Q: Which surface of the target, the divalent-cation tolerance protein CutA from Alphaproteobacteria, does this 68-residue minibinder cover?

Target sequence: MTEIVTVEILCPDTETATRIAGAALDRRLAACANIGAGVTSHYTWQGMRECASETPLFLKTRATLFRPLAALARHLHPYDLPCILAHPATMVTEDYRDWVLSETESGA

Starting binder: GEDSEFEEALEEFLEFAQRELEEYEADGSEDEEELEEFMEVLMDLFEDWIEERMRRRRSGRQSSRRHH

Predicted starting complex, target first:
């Protein structure tokens, strides 16, 4: 059973990524946030090929917090259908796992 | 009026919360502590949600259907 996930969120800009990261950390819904360099996204949307610059955000958290974290992210994200998904950490060093669990404890 | 704007924002929040609850329930969690944390986040978002949606409506809210 996977305890830790990395949640990937693609944001339209760094400001959005920073707002989501801060809100998630303040609520202890994630232990760590990584905001990456911009990427070029290519996709087909409503029959049209589009290309956009986006800012990736990665959040380390408990698998059990995915849904509340996703709800927060949707609230703050300007898209109707944002990219929000989780990558299970099938192997994690023990001290890092313990740290993530500690930072995402309710009421801590 | 303002009552109509509030009612629309409230309806949007209830639809949002219902969708989030359905996804949570589909994950199959039976842990009471996890449910409490989830509900606390939804309640915490309520006031922010109302203010954010009312601000967007007054400023000519933009909606994007893009993914990525």
């Amino acid at each position: 059973m996977t305890e830790i996930v990395t949640v990937e969120i693609l944001c339209p800009d760094t400001e959005t990524a920073t707002r989501i990261a801060g809100a998630a950390l303040d609520r202890r819904l994630a232990a760590c946030a990584n905001i990456g360099a911009g990427v070029t996204s290519h996709y087909t949307w409503q029959g049209m090929r589009e290309c956009a610059s986006e800012t990736p955000l990665f959040l380390k958290t408990r698998a059990t917090l995915f849904r509340p974290l996703a709800a927060l992210a949707r609230h703050l994200h300007p898209y109707d259908l944002p990219c929000i998904l989780a990558h299970p950490a099938t192997m994690v060093t023990e001290d890092y796992r313990d740290w993530v669990l500690s930072e995402t404890e309710s009421g801590a | 009026g303002e009552d109509s704007e509030f009612e629309e924002a409230l309806e949007e929040f209830l639809e949002f919360a219902q969708r989030e609850l359905e996804e949570y329930e589909a994950d199959g969690s039976e842990d009471e502590e996890e449910l409490e944390e989830f509900m606390e986040v939804l309640m915490d978002l309520f006031e922010d949600w109302i203010e954010e949606r009312m601000r967007r409506r007054r400023s000519g809210r933009q909606s994007s259907r893009r993914h990525h």

A: Its two helices lie across a mostly helical face running from the target's T64 to H75, with R27 alongside. That face mixes nonpolar P68, A71 and L72 with positively charged R67 and R74. The binder's tail reaches strand residues, including the target's Y43 and W45. Every structure and binding outcome here is a computational prediction, not a measurement. Each mutant is made from the reference, the best binder so far, and compared with it.

Q: If F16W, E23K and V41A were made, would you predict a stronger or weaker binder?

A: Weaker, with no reliable placement on the target. In the reference, the first helix sets F16 against the target's A71 and R74, while E23 forms salt bridges with R67 and R74. Lysine would probably repel those arginines. But tryptophan also adds bulk, and alanine shortens the second helix's reach toward the target's L29 and P68, so the cause is unresolved.

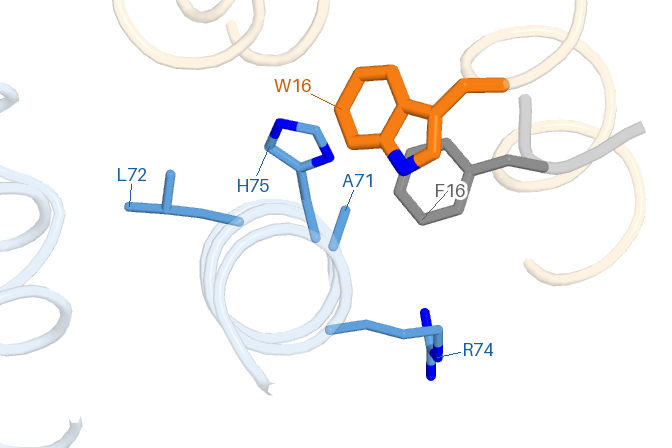
F16W beside the target's A71, L72, R74 and H75, with the old side chain gray, the new one orange and target residues blue. Only one of the repeated predictions is pictured each time, with dashes for its possible hydrogen bonds; the description keeps to bonds found in a majority of the models.

Q: What's the predicted verdict on D27E, E34A, F38V and R65Q?

A: Unfavourable, with weaker binding and an uncertain pose. The reference's D27 pairs with the target's R67, E34 touches T64, and F38 covers R67 and P68. In the tail, R65 lies against the target's W45. Glutamate keeps the charge at 27 but lengthens it, and valine removes a broad ring; either might loosen the fit.

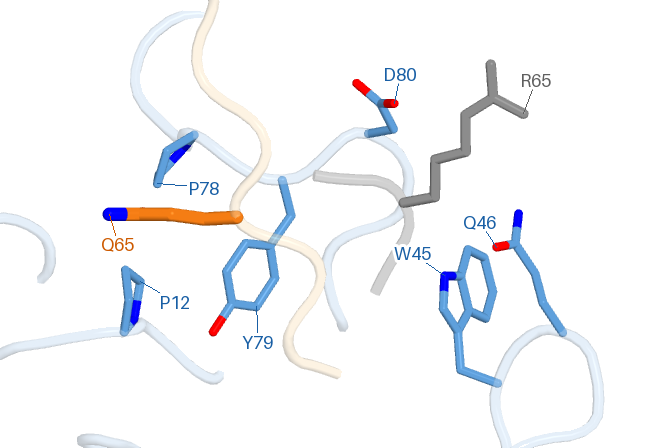
R65Q, laid onto the reference pose, near the target's W45, Y79 and D80.

Q: Do F16A, L45Y, W49D and R65F make the binder bind better in the predictions?

A: No, it binds far worse, and no convincing complex emerges. The reference's L45 nestles against the target's A71, L72 and H75, and W49 also rests on H75. Removing the rings at 16 and 49 while enlarging 45 plausibly spoils this nonpolar packing, though the tail change cannot be separated out.

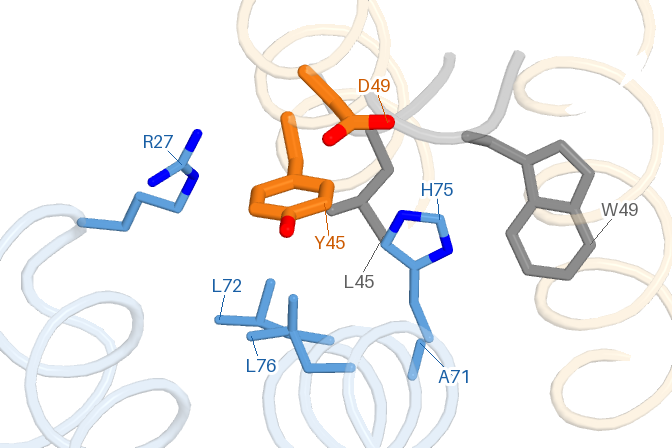
L45Y and W49D near the target's A71, L72 and H75.

Q: With F38L, L45I, W49F and H68Q, is the predicted binder stronger or weaker?

A: Much stronger, and it becomes the reference. The pose shifts. L38 keeps the target's P68 but leaves R67, I45 keeps only H75, and F49 takes over on H75. The binder's V41 moves from L29 and P68 to L72, and E37 gains P68. In the tail, Q68 gives up histidine's contacts, Y43 and C83 among them, and just grazes Y79, while H67 loses L81. Smaller or reshaped nonpolar side chains may seat the second helix better, but no single mutation can take the credit.

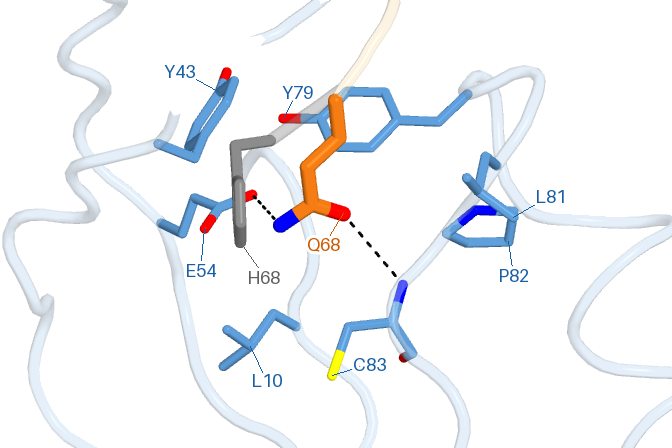
H68Q, with the old binder laid onto the new pose, near the target's Y43, Y79 and C83.

Q: What do the predictions make of E20A with R65K?

A: Neutral. Binding is essentially unchanged, and the reference stays. E20 packs against the target's A71 and R74 and forms a salt bridge with R74, whereas alanine only brushes A71. Neither residue at binder position 65 holds a steady contact. That salt bridge therefore seems dispensable.

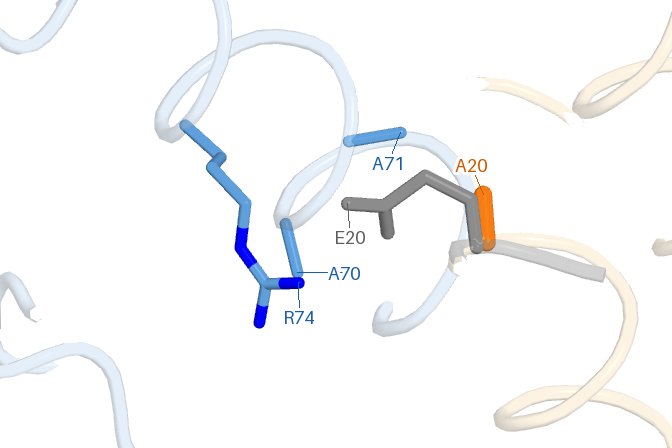
E20A beside the target's A70, A71 and R74.

Q: Do E36Q and H67R raise predicted binding?

A: No, it stays about the same, so neither is kept. Position 36 on the second helix and position 67 in the tail have no lasting target contact before or after, which probably explains why the charge changes matter so little.

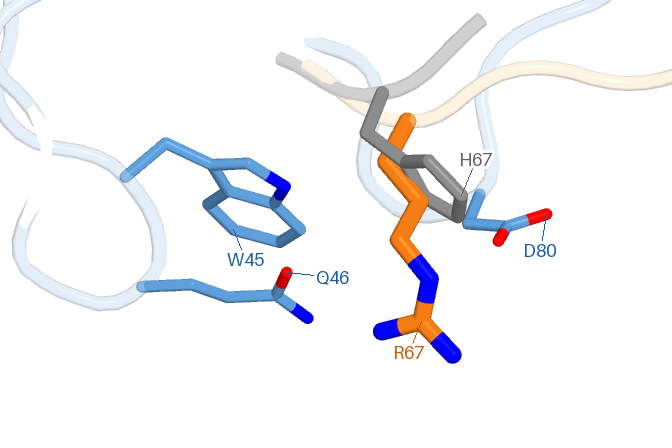
H67R with the target's W45, Q46 and D80.

Q: If E20K, I45A, D48S and H67F were made, would you expect stronger or weaker binding?

A: Far weaker, with no dependable pose. In the reference, I45 packs on the target's H75 and D48 hydrogen-bonds to it, so shortening both may leave that ring poorly supported. Lysine at 20 also puts a positive charge by the target's R74, potentially costlier than simply removing the acid.

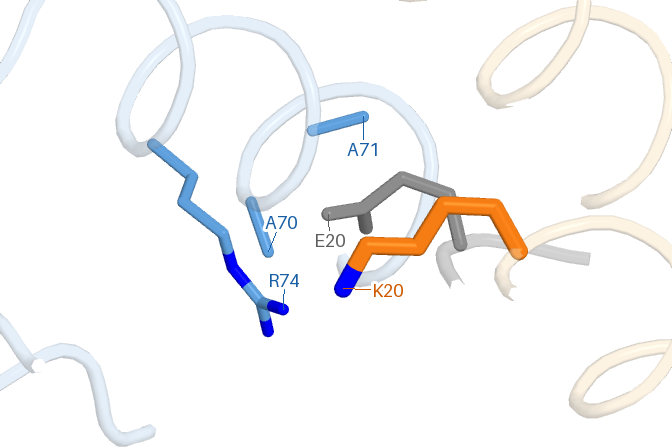
E20K, laid onto the reference pose, near the target's A70, A71 and R74.

Q: What's the computed verdict on D27Q and E34H?

A: Very unfavourable, with much weaker binding. Q27 still touches the target's R67, but aspartate's salt bridge is gone. H34 stays on the target's T64, adds a hydrogen bond there, and trades P68 for L65. The lost charge pair is a plausible cause, although histidine may also fit poorly despite its new bond.

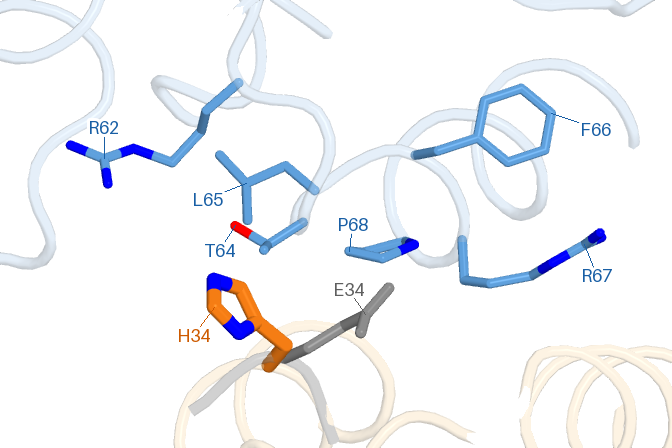
E34H among the target's T64, L65, R67 and P68.

Q: Are E20F, D31E, E34A and L38F predicted to improve binding?

A: No, it is far worse, and the binder finds no clear position. The reference's E20 meets the target's R74, D31 skims T64 from the loop between helices, E34 contacts T64 and P68, and L38 sits on P68. New rings at 20 and 38 could crowd this face, though none of the mutations is isolated.

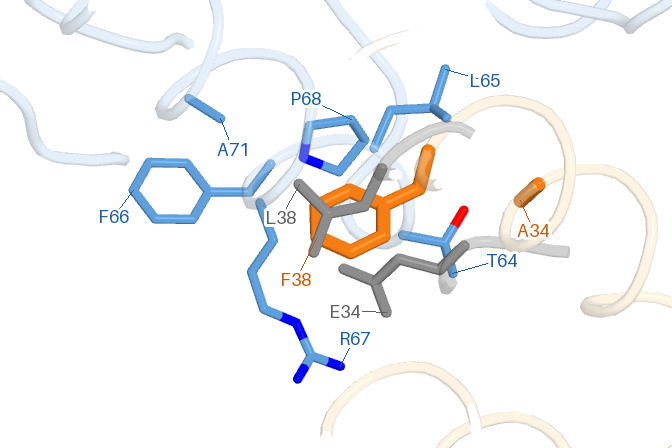
E34A and L38F near the target's T64, R67, P68 and A71.

Q: Would F16M, D27N, V41E and D44E give a stronger or weaker binder in the model?

A: Much weaker, with its placement unresolved. V41 lies against the target's R27 and L72, so glutamate would press a charge against a leucine. Asparagine cannot keep the binder's D27 salt bridge to R67, methionine removes the ring resting on R74 and H75, and E44 lengthens the acid paired with the target's R27. Any of these could contribute.

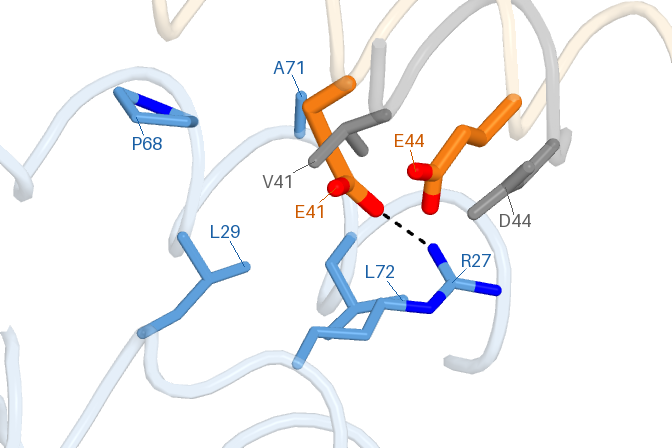
V41E and D44E near the target's R27, L29 and L72.

Q: What's the predicted verdict on F16D, E34Y, E37D and D44Q?

A: Strongly unfavourable, without a trustworthy pose. Aspartate replaces the ring covering the target's R74 and H75, and glutamine removes the charge paired with its R27. Near the target's T64, L65 and P68, position 34 grows and position 37 shortens. Lost packing and lost charge pairing are both reasonable suspects.

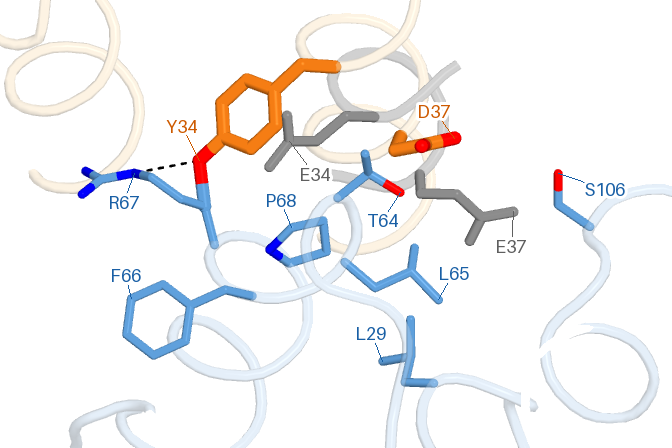
E34Y and E37D near the target's T64, L65 and P68.

Q: Do E20N, Y24F and E34A make the binder bind better, as modelled?

A: Yes, binding goes up, and this is the new reference. N20 stays on the target's A71 and replaces the R74 salt bridge with a hydrogen bond. F24 packs on R67 as tyrosine does, without the hydroxyl. A34 keeps T64 and releases P68. Shedding polar groups at the interface may lower the cost of displacing water. E34A also appears in two weaker mutants, so its companions evidently matter.

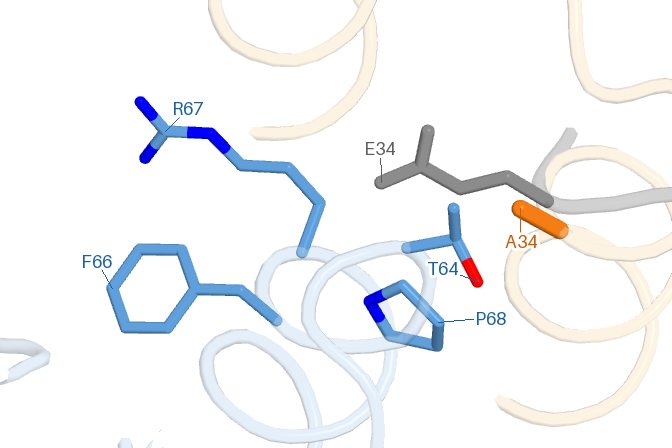
E34A beside the target's T64, R67 and P68.

Q: If S29N and E37V were made, would you call the predicted binder stronger or weaker?

A: Stronger, and both carry forward. In the connecting loop, S29 has no steady contact, but asparagine rests on the target's T64 and hydrogen-bonds to its backbone. V37 covers the target's L65 and P68 as glutamate does, now with a nonpolar side chain that should suit them better. The gain could come from either or both.

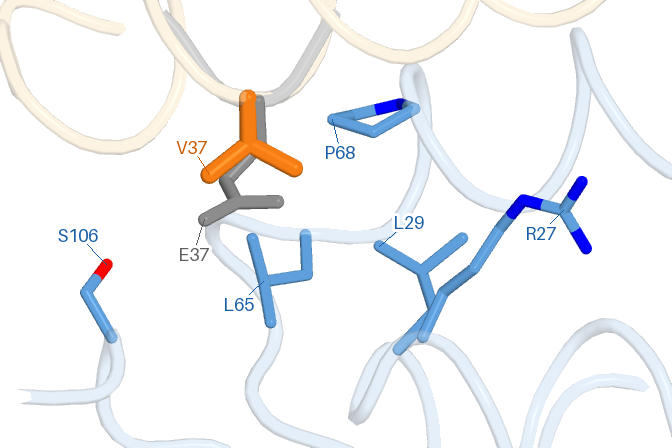
E37V near the target's L29, L65 and P68.

Q: What's the modelled verdict on R61L and H67R?

A: Neutral, so the reference stands. Binder position 61 makes no stable contact either way. In this reference H67 touches the target's W45 and L81, while arginine touches Y43 instead. The tail seems able to exchange these partners at little cost.

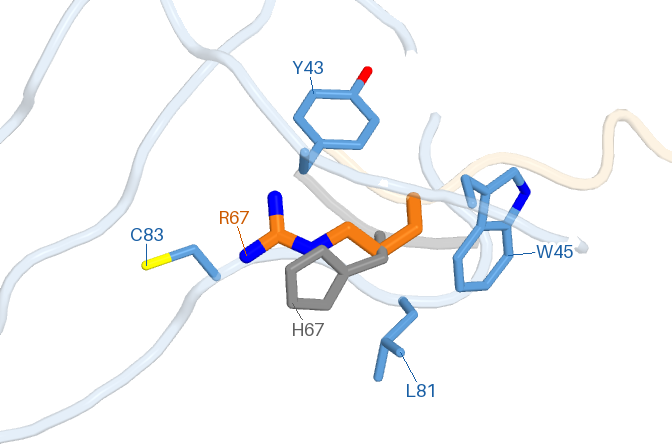
H67R near the target's Y43, W45, L81 and C83.

Q: Do D48Y and R66L improve predicted binding?

A: No, it binds worse. Tyrosine at 48 lies on the target's H75, as aspartate does, while leucine at 66 loses arginine's contact with the target's W45. Arginine can stack on an aromatic ring, so that loss may matter, as may the added bulk or missing charge at 48.

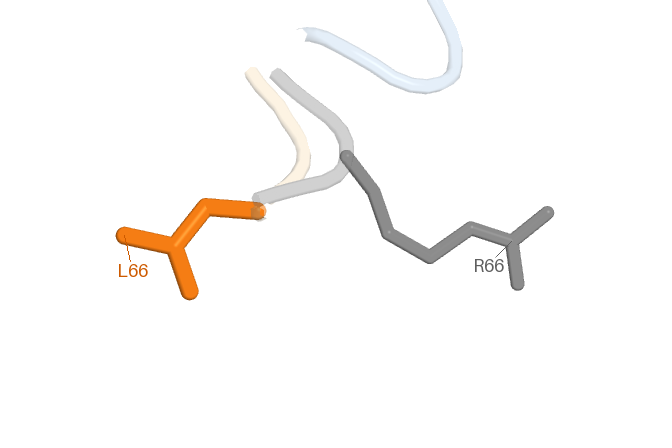
R66L, with the old binder laid onto the new pose and no target residue close enough to draw.

Q: With L42I, F49K, R65I and R66Y, would you expect a stronger or weaker binder?

A: Weaker, and the pose moves. I42 loses leucine's faint touch on the target's A71, and the tail's I65 and Y66 lose the arginines' contacts with Y79 and W45. K49 still reaches the target's H75, but offers a charged chain in place of a ring. Poorer packing there or a looser tail could explain the decline.

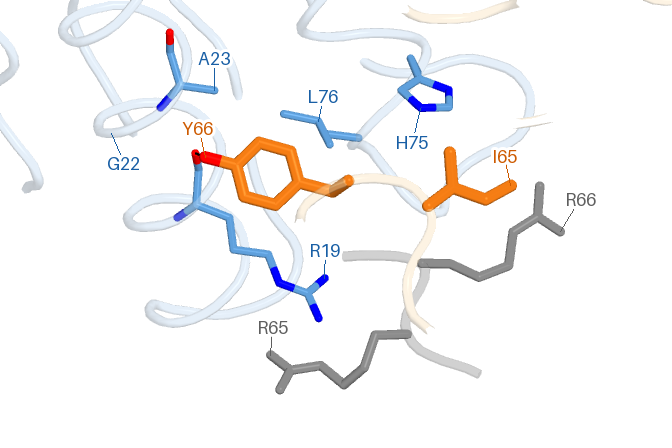
R65I and R66Y, with the old binder laid onto the new pose, near the target's R19, H75 and L76.

Q: Which design is best overall?

A: The reference carrying E20N, Y24F, S29N, E34A, E37V, F38L, L45I, W49F and H68Q. It is predicted to bind far better than the start, with a confidently modelled interface.

Final binder: GEDSEFEEALEEFLEFAQRNLEEFEADGNEDEEALEVLMEVLMDIFEDFIEERMRRRRSGRQSSRRHQ

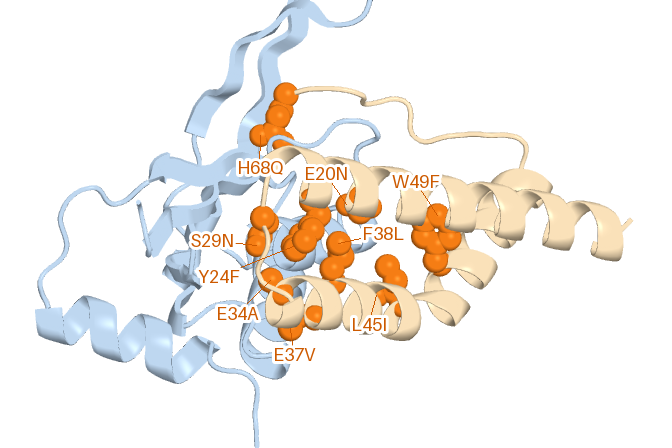
The whole final complex, with the target pale blue, the binder pale orange and side chains that differ from the start as orange spheres.

Q: What does this target want from a binder?

A: The predictions favor a compact nonpolar strip on the second helix: V37 and L38 over the target's L65 and P68, V41 on L72, and I45 and F49 on H75, joined by F16 from the first helix. Around it, they favor acids facing the target's arginines: E23 for R67 and R74, D27 for R67, and D44 for R27. Binder position 20 can be neutral, with asparagine hydrogen-bonding to R74, and F24 lies along R67. At the target's T64, a small A34 and a hydrogen-bonding N29 fit well. In the tail, position 67 tolerates arginine, while both mutants replacing R66 fare worse.

The predictions argue against lysine facing the target's arginines, neutralizing the binder's D27 or D44, putting charges into the nonpolar strip, and replacing F16. Because every mutant combines mutations, these preferences are inferences from groups of changes.